Mutating a nanobody against a Thermoproteaceae peroxiredoxin

A phenylalanine on a target loop meets the nanobody's framework, at a site that also offers two methionines, a leucine and two arginines. The target is a thioredoxin-dependent peroxiredoxin from Thermoproteaceae. All structures and outcomes here are computed, not measured in an experiment.

Target sequence: MVREGELAPDFEAVAHDGSRVRLSDLRGKWVVLYFFPKAFTPGCTREARSFSAEWGEFRKMGVEVMGVSRDDPATLARFAEAEGAGFKFISDQDGSVAKAYGVLGMLGMADRVTFVIDPEGKVAGVVKGFSVRPDQHPEAALRVVTQRARQQ

Starting nanobody: EVQLVESGGGLVQPGGSLRLSCAASGFSLSSIYGIGWVRRAPGKGEELVAYLNRLKGTTDYADSVKGRFTISADISKNTAYLQMNSLRVEDTAVYYCAKAEGDIPGDFDHWGQGTLVTVSS

A model of the two together, with the target as the first chain:
Amino acid sequence: MVREGELAPDFEAVAHDGSRVRLSDLRGKWVVLYFFPKAFTPGCTREARSFSAEWGEFRKMGVEVMGVSRDDPATLARFAEAEGAGFKFISDQDGSVAKAYGVLGMLGMADRVTFVIDPEGKVAGVVKGFSVRPDQHPEAALRVVTQRARQQ
Amino acid sequence: EVQLVESGGGLVQPGGSLRLSCAASGFSLSSIYGIGWVRRAPGKGEELVAYLNRLKGTTDYADSVKGRFTISADISKNTAYLQMNSLRVEDTAVYYCAKAEGDIPGDFDHWGQGTLVTVSS
């Protein structure tokens, strides 16, 4: 699994809205990249809803938020609409992004892990663990950004 | 009240075996999506080592334990088990039983307190 201090693996993938996203194009911005197992399941729904509720705070700080799963773009588009998401979902159908981050888990689904990536593209924090509830990921990620921005 | 209580941990030599138990109360193992065993070891973090899908009747294992560990359940005793064979020093951890919230390994809504397994010569 990718560790704090390492360069976040680059990728190019299709988002839920049909646009293409390349991580390296986001240099200069903080990026919260959160992996989740599957759209429309109870934990993933709570996580997406919580990120949606915190979206305004992330936007104020200029933070890009993206969710990643192996669902196809059409499924993620329905999920984004259902949960009121203002941020992008990345369709990682072949699991290559999850594998590059070392979070491709049991049964071939992505583990619930959030990477906080600094403007230079380095991992500044990782939110993970079964004791961290899905709805706690946004607040934990925001805390990393806030703390690290103060340290310059 | 939903509860999971692990037992069967202890000190064992490399190459040895242990059987962990997870006694469930407040729900029936026959009515859940699945149950898993998660371990925490210093320097390794949390690892889901075994998962039993109750709906499909299938089992899955982490590569680190595949062929050595077996998850099972006895519905009449409302108890799940982890049979651990050919134990290695790197299997030293606190082992937790966890109840799946849905049909997703890793989405757990209830946990036990854990049982310590120490593999040492």
């Amino acid at each position: 699994m990718v560790r704090e201090g390492e360069l976040a693996p680059d990728f190019e993938a299709v988002a839920h809205d049909g646009s293409r996203v390349r991580l390296s194009d986001l240099r200069g911005k903080w990026v919260v990249l959160y992996f989740f197992p599957k759209a429309f399941t109870p934990g993933c729904t709570r996580e997406a809803r919580s990120f949606s509720a915190e979206w305004g705070e992330f936007r104020k700080m200029g933070v890009e938020v993206m969710g990643v799963s192996r669902d196809d773009p059409a499924t993620l588009a329905r999920f984004a609409e259902a949960e009121g998401a203002g941020f992008k979902f990345i369709s990682d159908q072949d699991g290559s992004v999850a594998k590059a981050y070392g979070v491709l888990g049991m049964l071939g689904m992505a583990d619930r892990v959030t990477f906080v990536i600094d403007p230079e593209g380095k991992v500044a924090g990782v939110v993970k663990g079964f004791s961290v509830r899905p709805d706690q990921h946004p607040e934990a990620a925001l805390r990393v950004v806030t703390q690290r921005a103060r340290q310059q | 009240e939903v509860q999971l209580v692990e037992s069967g941990g202890g000190l064992v030599q490399p190459g040895g075996s242990l059987r962990l138990s997870c006694a469930a109360s407040g729900f029936s193992l026959s009515s859940i999506y699945g149950i898993g065993w998660v371990r925490r070891a210093p320097g390794k973090g949390e690892e889901l080592v075994a998962y039993l899908n109750r709906l499909k009747g299938t089992t899955d294992y982490a590569d680190s334990v595949k062929g050595r560990f077996t998850i099972s359940a006895d519905i009449s005793k409302n108890t799940a088990y982890l049979q651990m064979n050919s134990l290695r020093v790197e299997d030293t951890a606190v082992y937790y039983c966890a109840k799946a919230e849905g049909d997703i390994p890793g989405d757990f809504d209830h946990w036990g307190q854990g049982t310590l397994v120490t593999v040492s010569s």

Numbering runs sequentially along each chain, without an antibody scheme. Every mutation is in the binder.

In the CDR3 loop, Glu101 touches target Pro42 and forms a salt bridge with Arg46, while Ile104 nestles among target Pro37, Lys38, Thr41 and Met109. Which way does predicted affinity move with Glu101Ala and Ile104Leu?

Result: Sharply downward. No reliable binding arrangement emerges. Losing the charge pair may be responsible, though leucine's different branching could contribute.

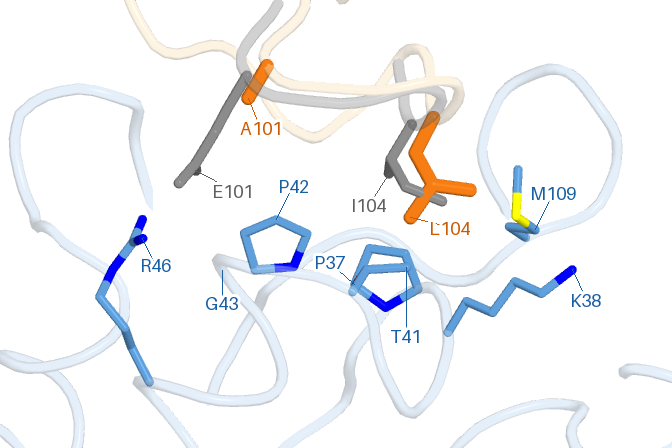
Glu101Ala and Ile104Leu near target Pro37, Arg46 and Met109, with old side chains gray, new ones orange and target residues blue. Only one of the repeated predictions is pictured each time, with dashes for its possible hydrogen bonds; the text goes by what most predictions agree on, which may be fewer bonds.

Also in CDR3, Asp107 pairs with target Arg112, and Phe108 rests against target Phe130. Do Asp107Gly and Phe108Arg improve predicted binding over the start?

Result: No, it declines steeply, and the binder cannot be placed with confidence. Removing an acid and putting a charge beside an aromatic ring plausibly both hurt.

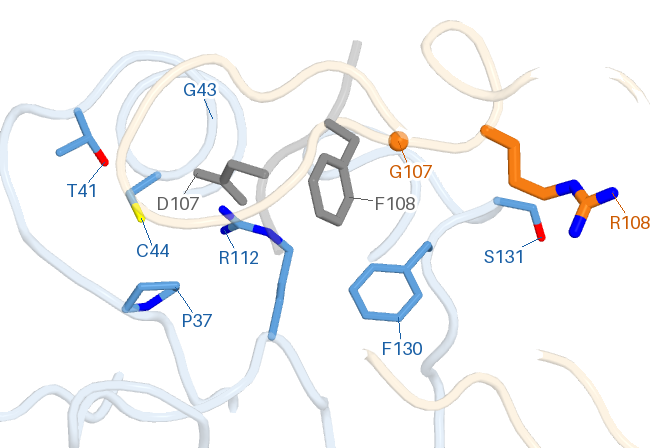
Asp107Gly and Phe108Arg, overlaid on the earlier pose, near target Arg112 and Phe130.

Tyr51 in CDR2 only grazes target Met106, and Ile104 occupies the target's Pro37–Met109 patch. Is a design with Tyr51Trp and Ile104Thr predicted to outperform the start?

Result: Yes, and both mutations carry forward. Trp51 lies against target Leu107, whose backbone gains a hydrogen bond from binder Asp60, while Thr104 keeps isoleucine's partners. The larger ring may cover the leucine better.

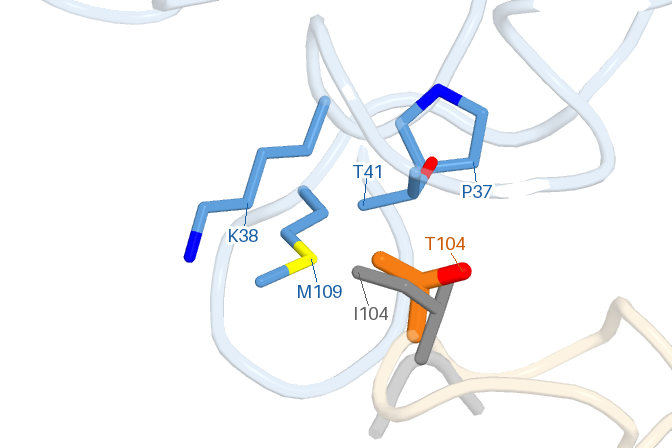
Ile104Thr among target Pro37, Lys38, Thr41 and Met109.

In CDR3, Gly102 brushes target Pro42, and Asp107 pairs with target Arg112. Can Gly102Val with Asp107Tyr out-bind the best design so far in the prediction?

Result: No, it falls far short. Val102 finds no lasting partner. Tyr107 reaches target residues Ser131 through Pro134, apparently too little to offset the lost salt bridge and neighboring loop contacts.

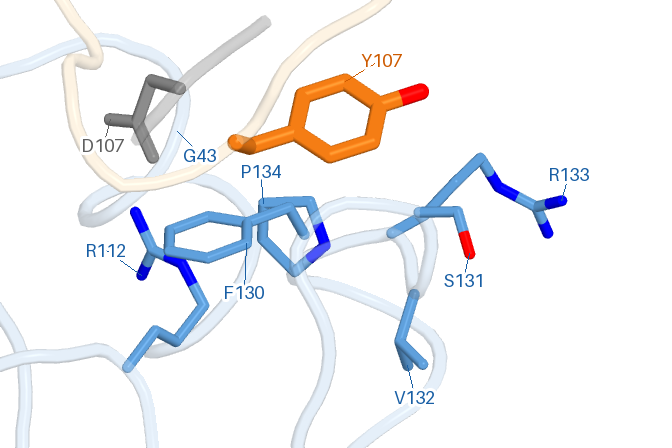
Asp107Tyr near target Arg112, Ser131 and Pro134.

CDR3's Asp103 skims target Lys38 and Thr41, both of which Thr104 contacts. Is binding predicted to be better with Asp103Thr and Thr104Tyr?

Result: No, worse. Thr103 makes no consistent contact, and Tyr104 loses target Pro37, suggesting that a bulky ring fits this patch poorly.

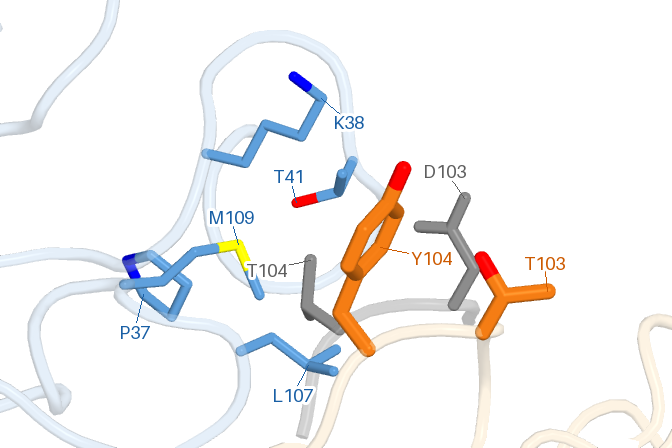
Asp103Thr and Thr104Tyr near target Pro37, Lys38 and Thr41.

Gly106 in CDR3 lightly touches target Phe130, beside Asp107's bridge to target Arg112. Where does computed affinity go with Gly106Asn and Asp107Asn?

Result: Downward. Asn106 hydrogen-bonds to target Thr41, and Asn107 meets target Pro134, but neutral amides seem a poor substitute for the charge pair.

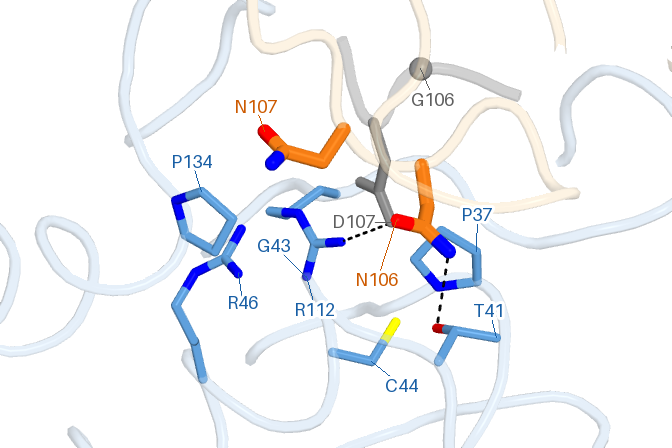
Gly106Asn and Asp107Asn near target Thr41, Arg112 and Pro134.

Trp51 leans on target Leu107. Does Trp51Lys improve predicted binding?

Result: No, it declines greatly, leaving the binder's placement uncertain. A flexible, charged side chain probably cannot replace a broad ring against leucine.

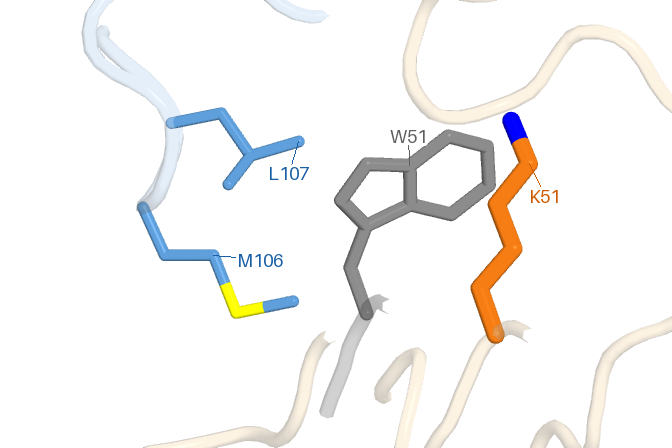
Trp51Lys near target Met106 and Leu107.

Gly106 grazes target Phe130, and Phe108 sits against it. Is the design with Gly106Gln and Phe108Val expected to outperform the best so far?

Result: No, it underperforms badly. Gln106 hydrogen-bonds to target Asp111, and Val108 still reaches Phe130, but binder Leu48 loses that ring. Valine may be too small to hold the cluster together, or glutamine may displace the loop.

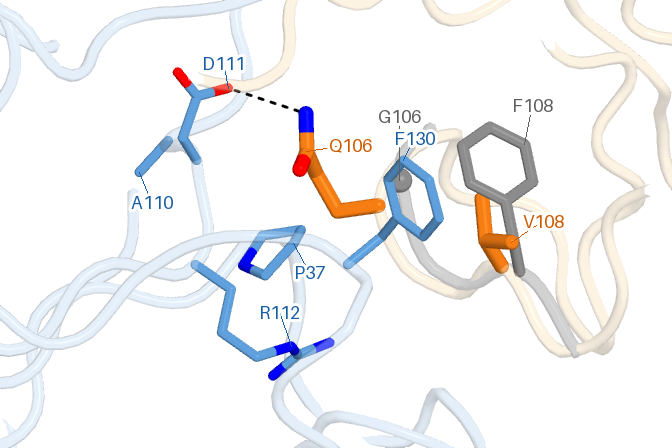
Gly106Gln and Phe108Val near target Pro37, Asp111 and Phe130.

Thr104 contacts target Pro37, Lys38, Thr41 and Met109. Can the reversal Thr104Ile out-bind the best design so far, as modelled?

Result: Yes, it can, and it is kept. The partners are unchanged, but isoleucine likely suits their nonpolar portions better. This design differs from the start only by Trp51, which therefore earns credit for the earlier gain.

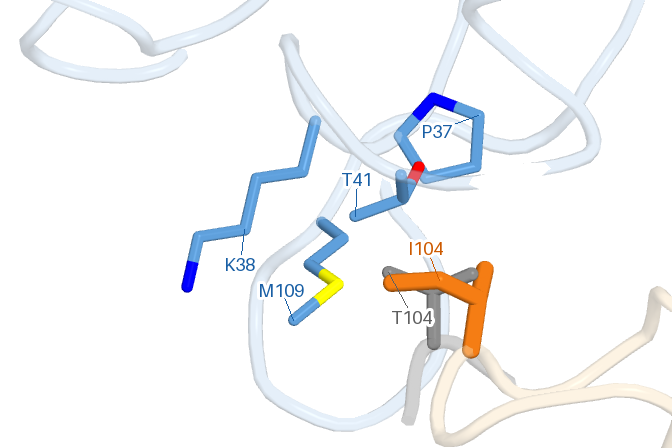
Thr104Ile among target Pro37, Lys38, Thr41 and Met109.

Thr58 in CDR2 has no stable target contact, and Gly106 just reaches target Phe130. Is predicted binding better with Thr58Ile and Gly106Ala?

Result: Yes, better, and both carry forward. Ile58 joins the packing around target Leu107, while Ala106 brushes target Pro37. Added hydrophobic contact is a plausible cause, although neither mutation is tested alone.

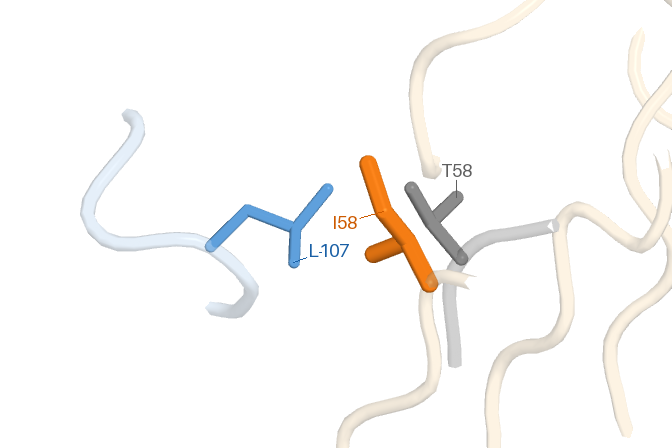
Thr58Ile beside target Leu107.

Trp51 contacts target Leu107, and CDR3's Pro105 contacts both Met106 and Leu107 of the target. Which way do Trp51Phe and Pro105Ile move predicted affinity?

Result: Far downward. Ile105 adds target Met109, but Phe51 merely skims Met106. The smaller ring, the loss of proline's rigidity, or both may be responsible.

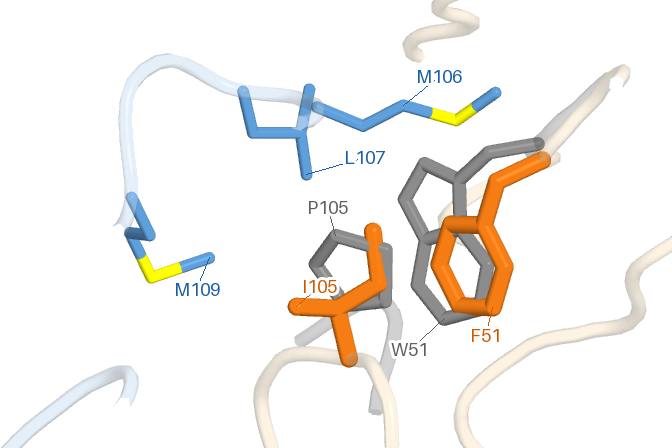
Trp51Phe and Pro105Ile near target Met106, Leu107 and Met109.

Glu101 engages target Pro42 and Arg46, while Pro105 lies on target Met106 and Leu107. Do Glu101Asp and Pro105Lys improve modelled binding?

Result: No, it drops sharply, with no dependable complex. Lysine probably suits that greasy surface poorly, and the shorter acid may add to the cost.

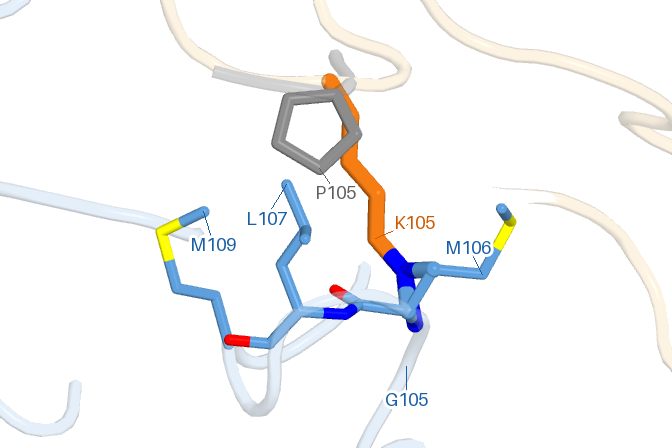
Pro105Lys near target Met106, Leu107 and Met109.

Glu101 pairs its charge with target Arg46. Is Glu101Tyr predicted to outperform the best design so far?

Result: No, it underperforms. Tyr101 hydrogen-bonds to Arg46, presumably a weaker attraction than the salt bridge, and binder Trp51 slips off target Leu107.

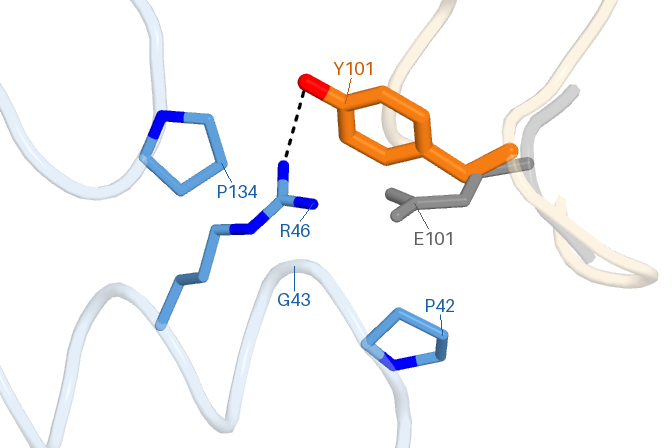
Glu101Tyr near target Pro42 and Arg46.

Ile58 touches target Leu107, and Phe108 touches target Phe130. Can Ile58Thr with Phe108Leu out-bind the best design so far in the prediction?

Result: No, it falls far short. Leu108 still meets Phe130, but Thr58 and Trp51 let go of Leu107, and binder Asp107 loses its salt bridge. The smaller side chains may unsettle the wider interface.

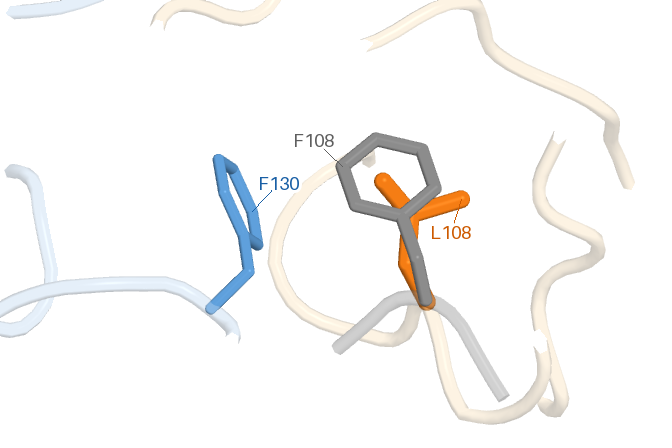
Phe108Leu beside target Phe130.

Glu101 and Asp107 pair with target Arg46 and Arg112, respectively. Is binding expected to be better with Glu101Asp and Asp107Ala?

Result: No, much worse. Asp101 keeps its salt bridge but loses target Pro42, while Ala107 hardly reaches Arg112. The missing charge at 107 is the likelier cause.

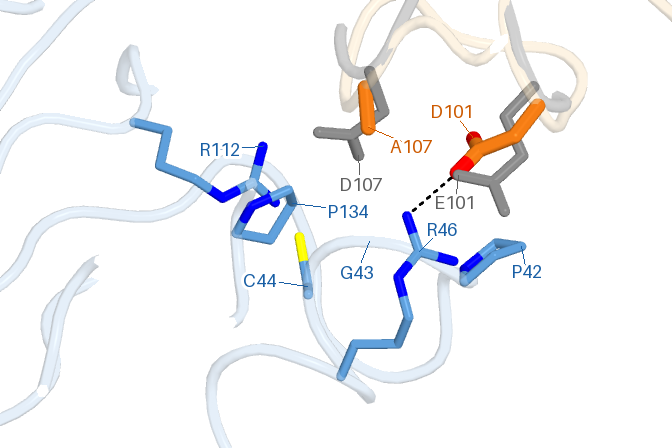
Glu101Asp and Asp107Ala near target Pro42, Arg46 and Arg112.

The best design overall carries Tyr51Trp, Thr58Ile and Gly106Ala. It is predicted to bind far better than the start, with a confidently modelled interface.

Final sequence: EVQLVESGGGLVQPGGSLRLSCAASGFSLSSIYGIGWVRRAPGKGEELVAWLNRLKGITDYADSVKGRFTISADISKNTAYLQMNSLRVEDTAVYYCAKAEGDIPADFDHWGQGTLVTVSS

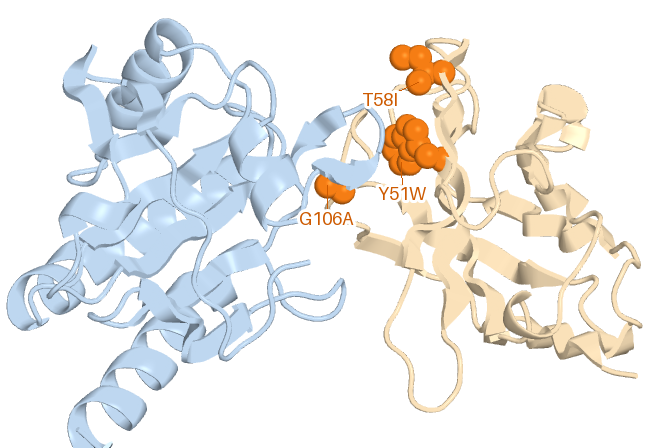
The final complex, with the target pale blue, the binder pale orange and side chains that differ from the start as orange spheres.

Against this target, the predictions favor hydrophobic packing supported by two salt bridges. Target Phe130 is best surrounded by binder Phe108 and the framework's Val38, Leu48 and Trp111, with binder Glu46 hydrogen-bonding to its backbone. Target Leu107 favors a large aromatic, binder Trp51, accompanied by Ile58, Pro105 and a hydrogen bond from Asp60 to its backbone. The target's Pro37–Met109 patch prefers isoleucine at binder position 104, and target Arg46 and Arg112 call for acids at binder positions 101 and 107.

The predictions argue against neutralizing those acids, shrinking the rings at binder positions 51 and 108, putting positive charges against the hydrophobic patches, or going larger than alanine at binder position 106. The evidence is firmest for Trp51, Glu101 and Ile104, each of which is tested by a single mutation.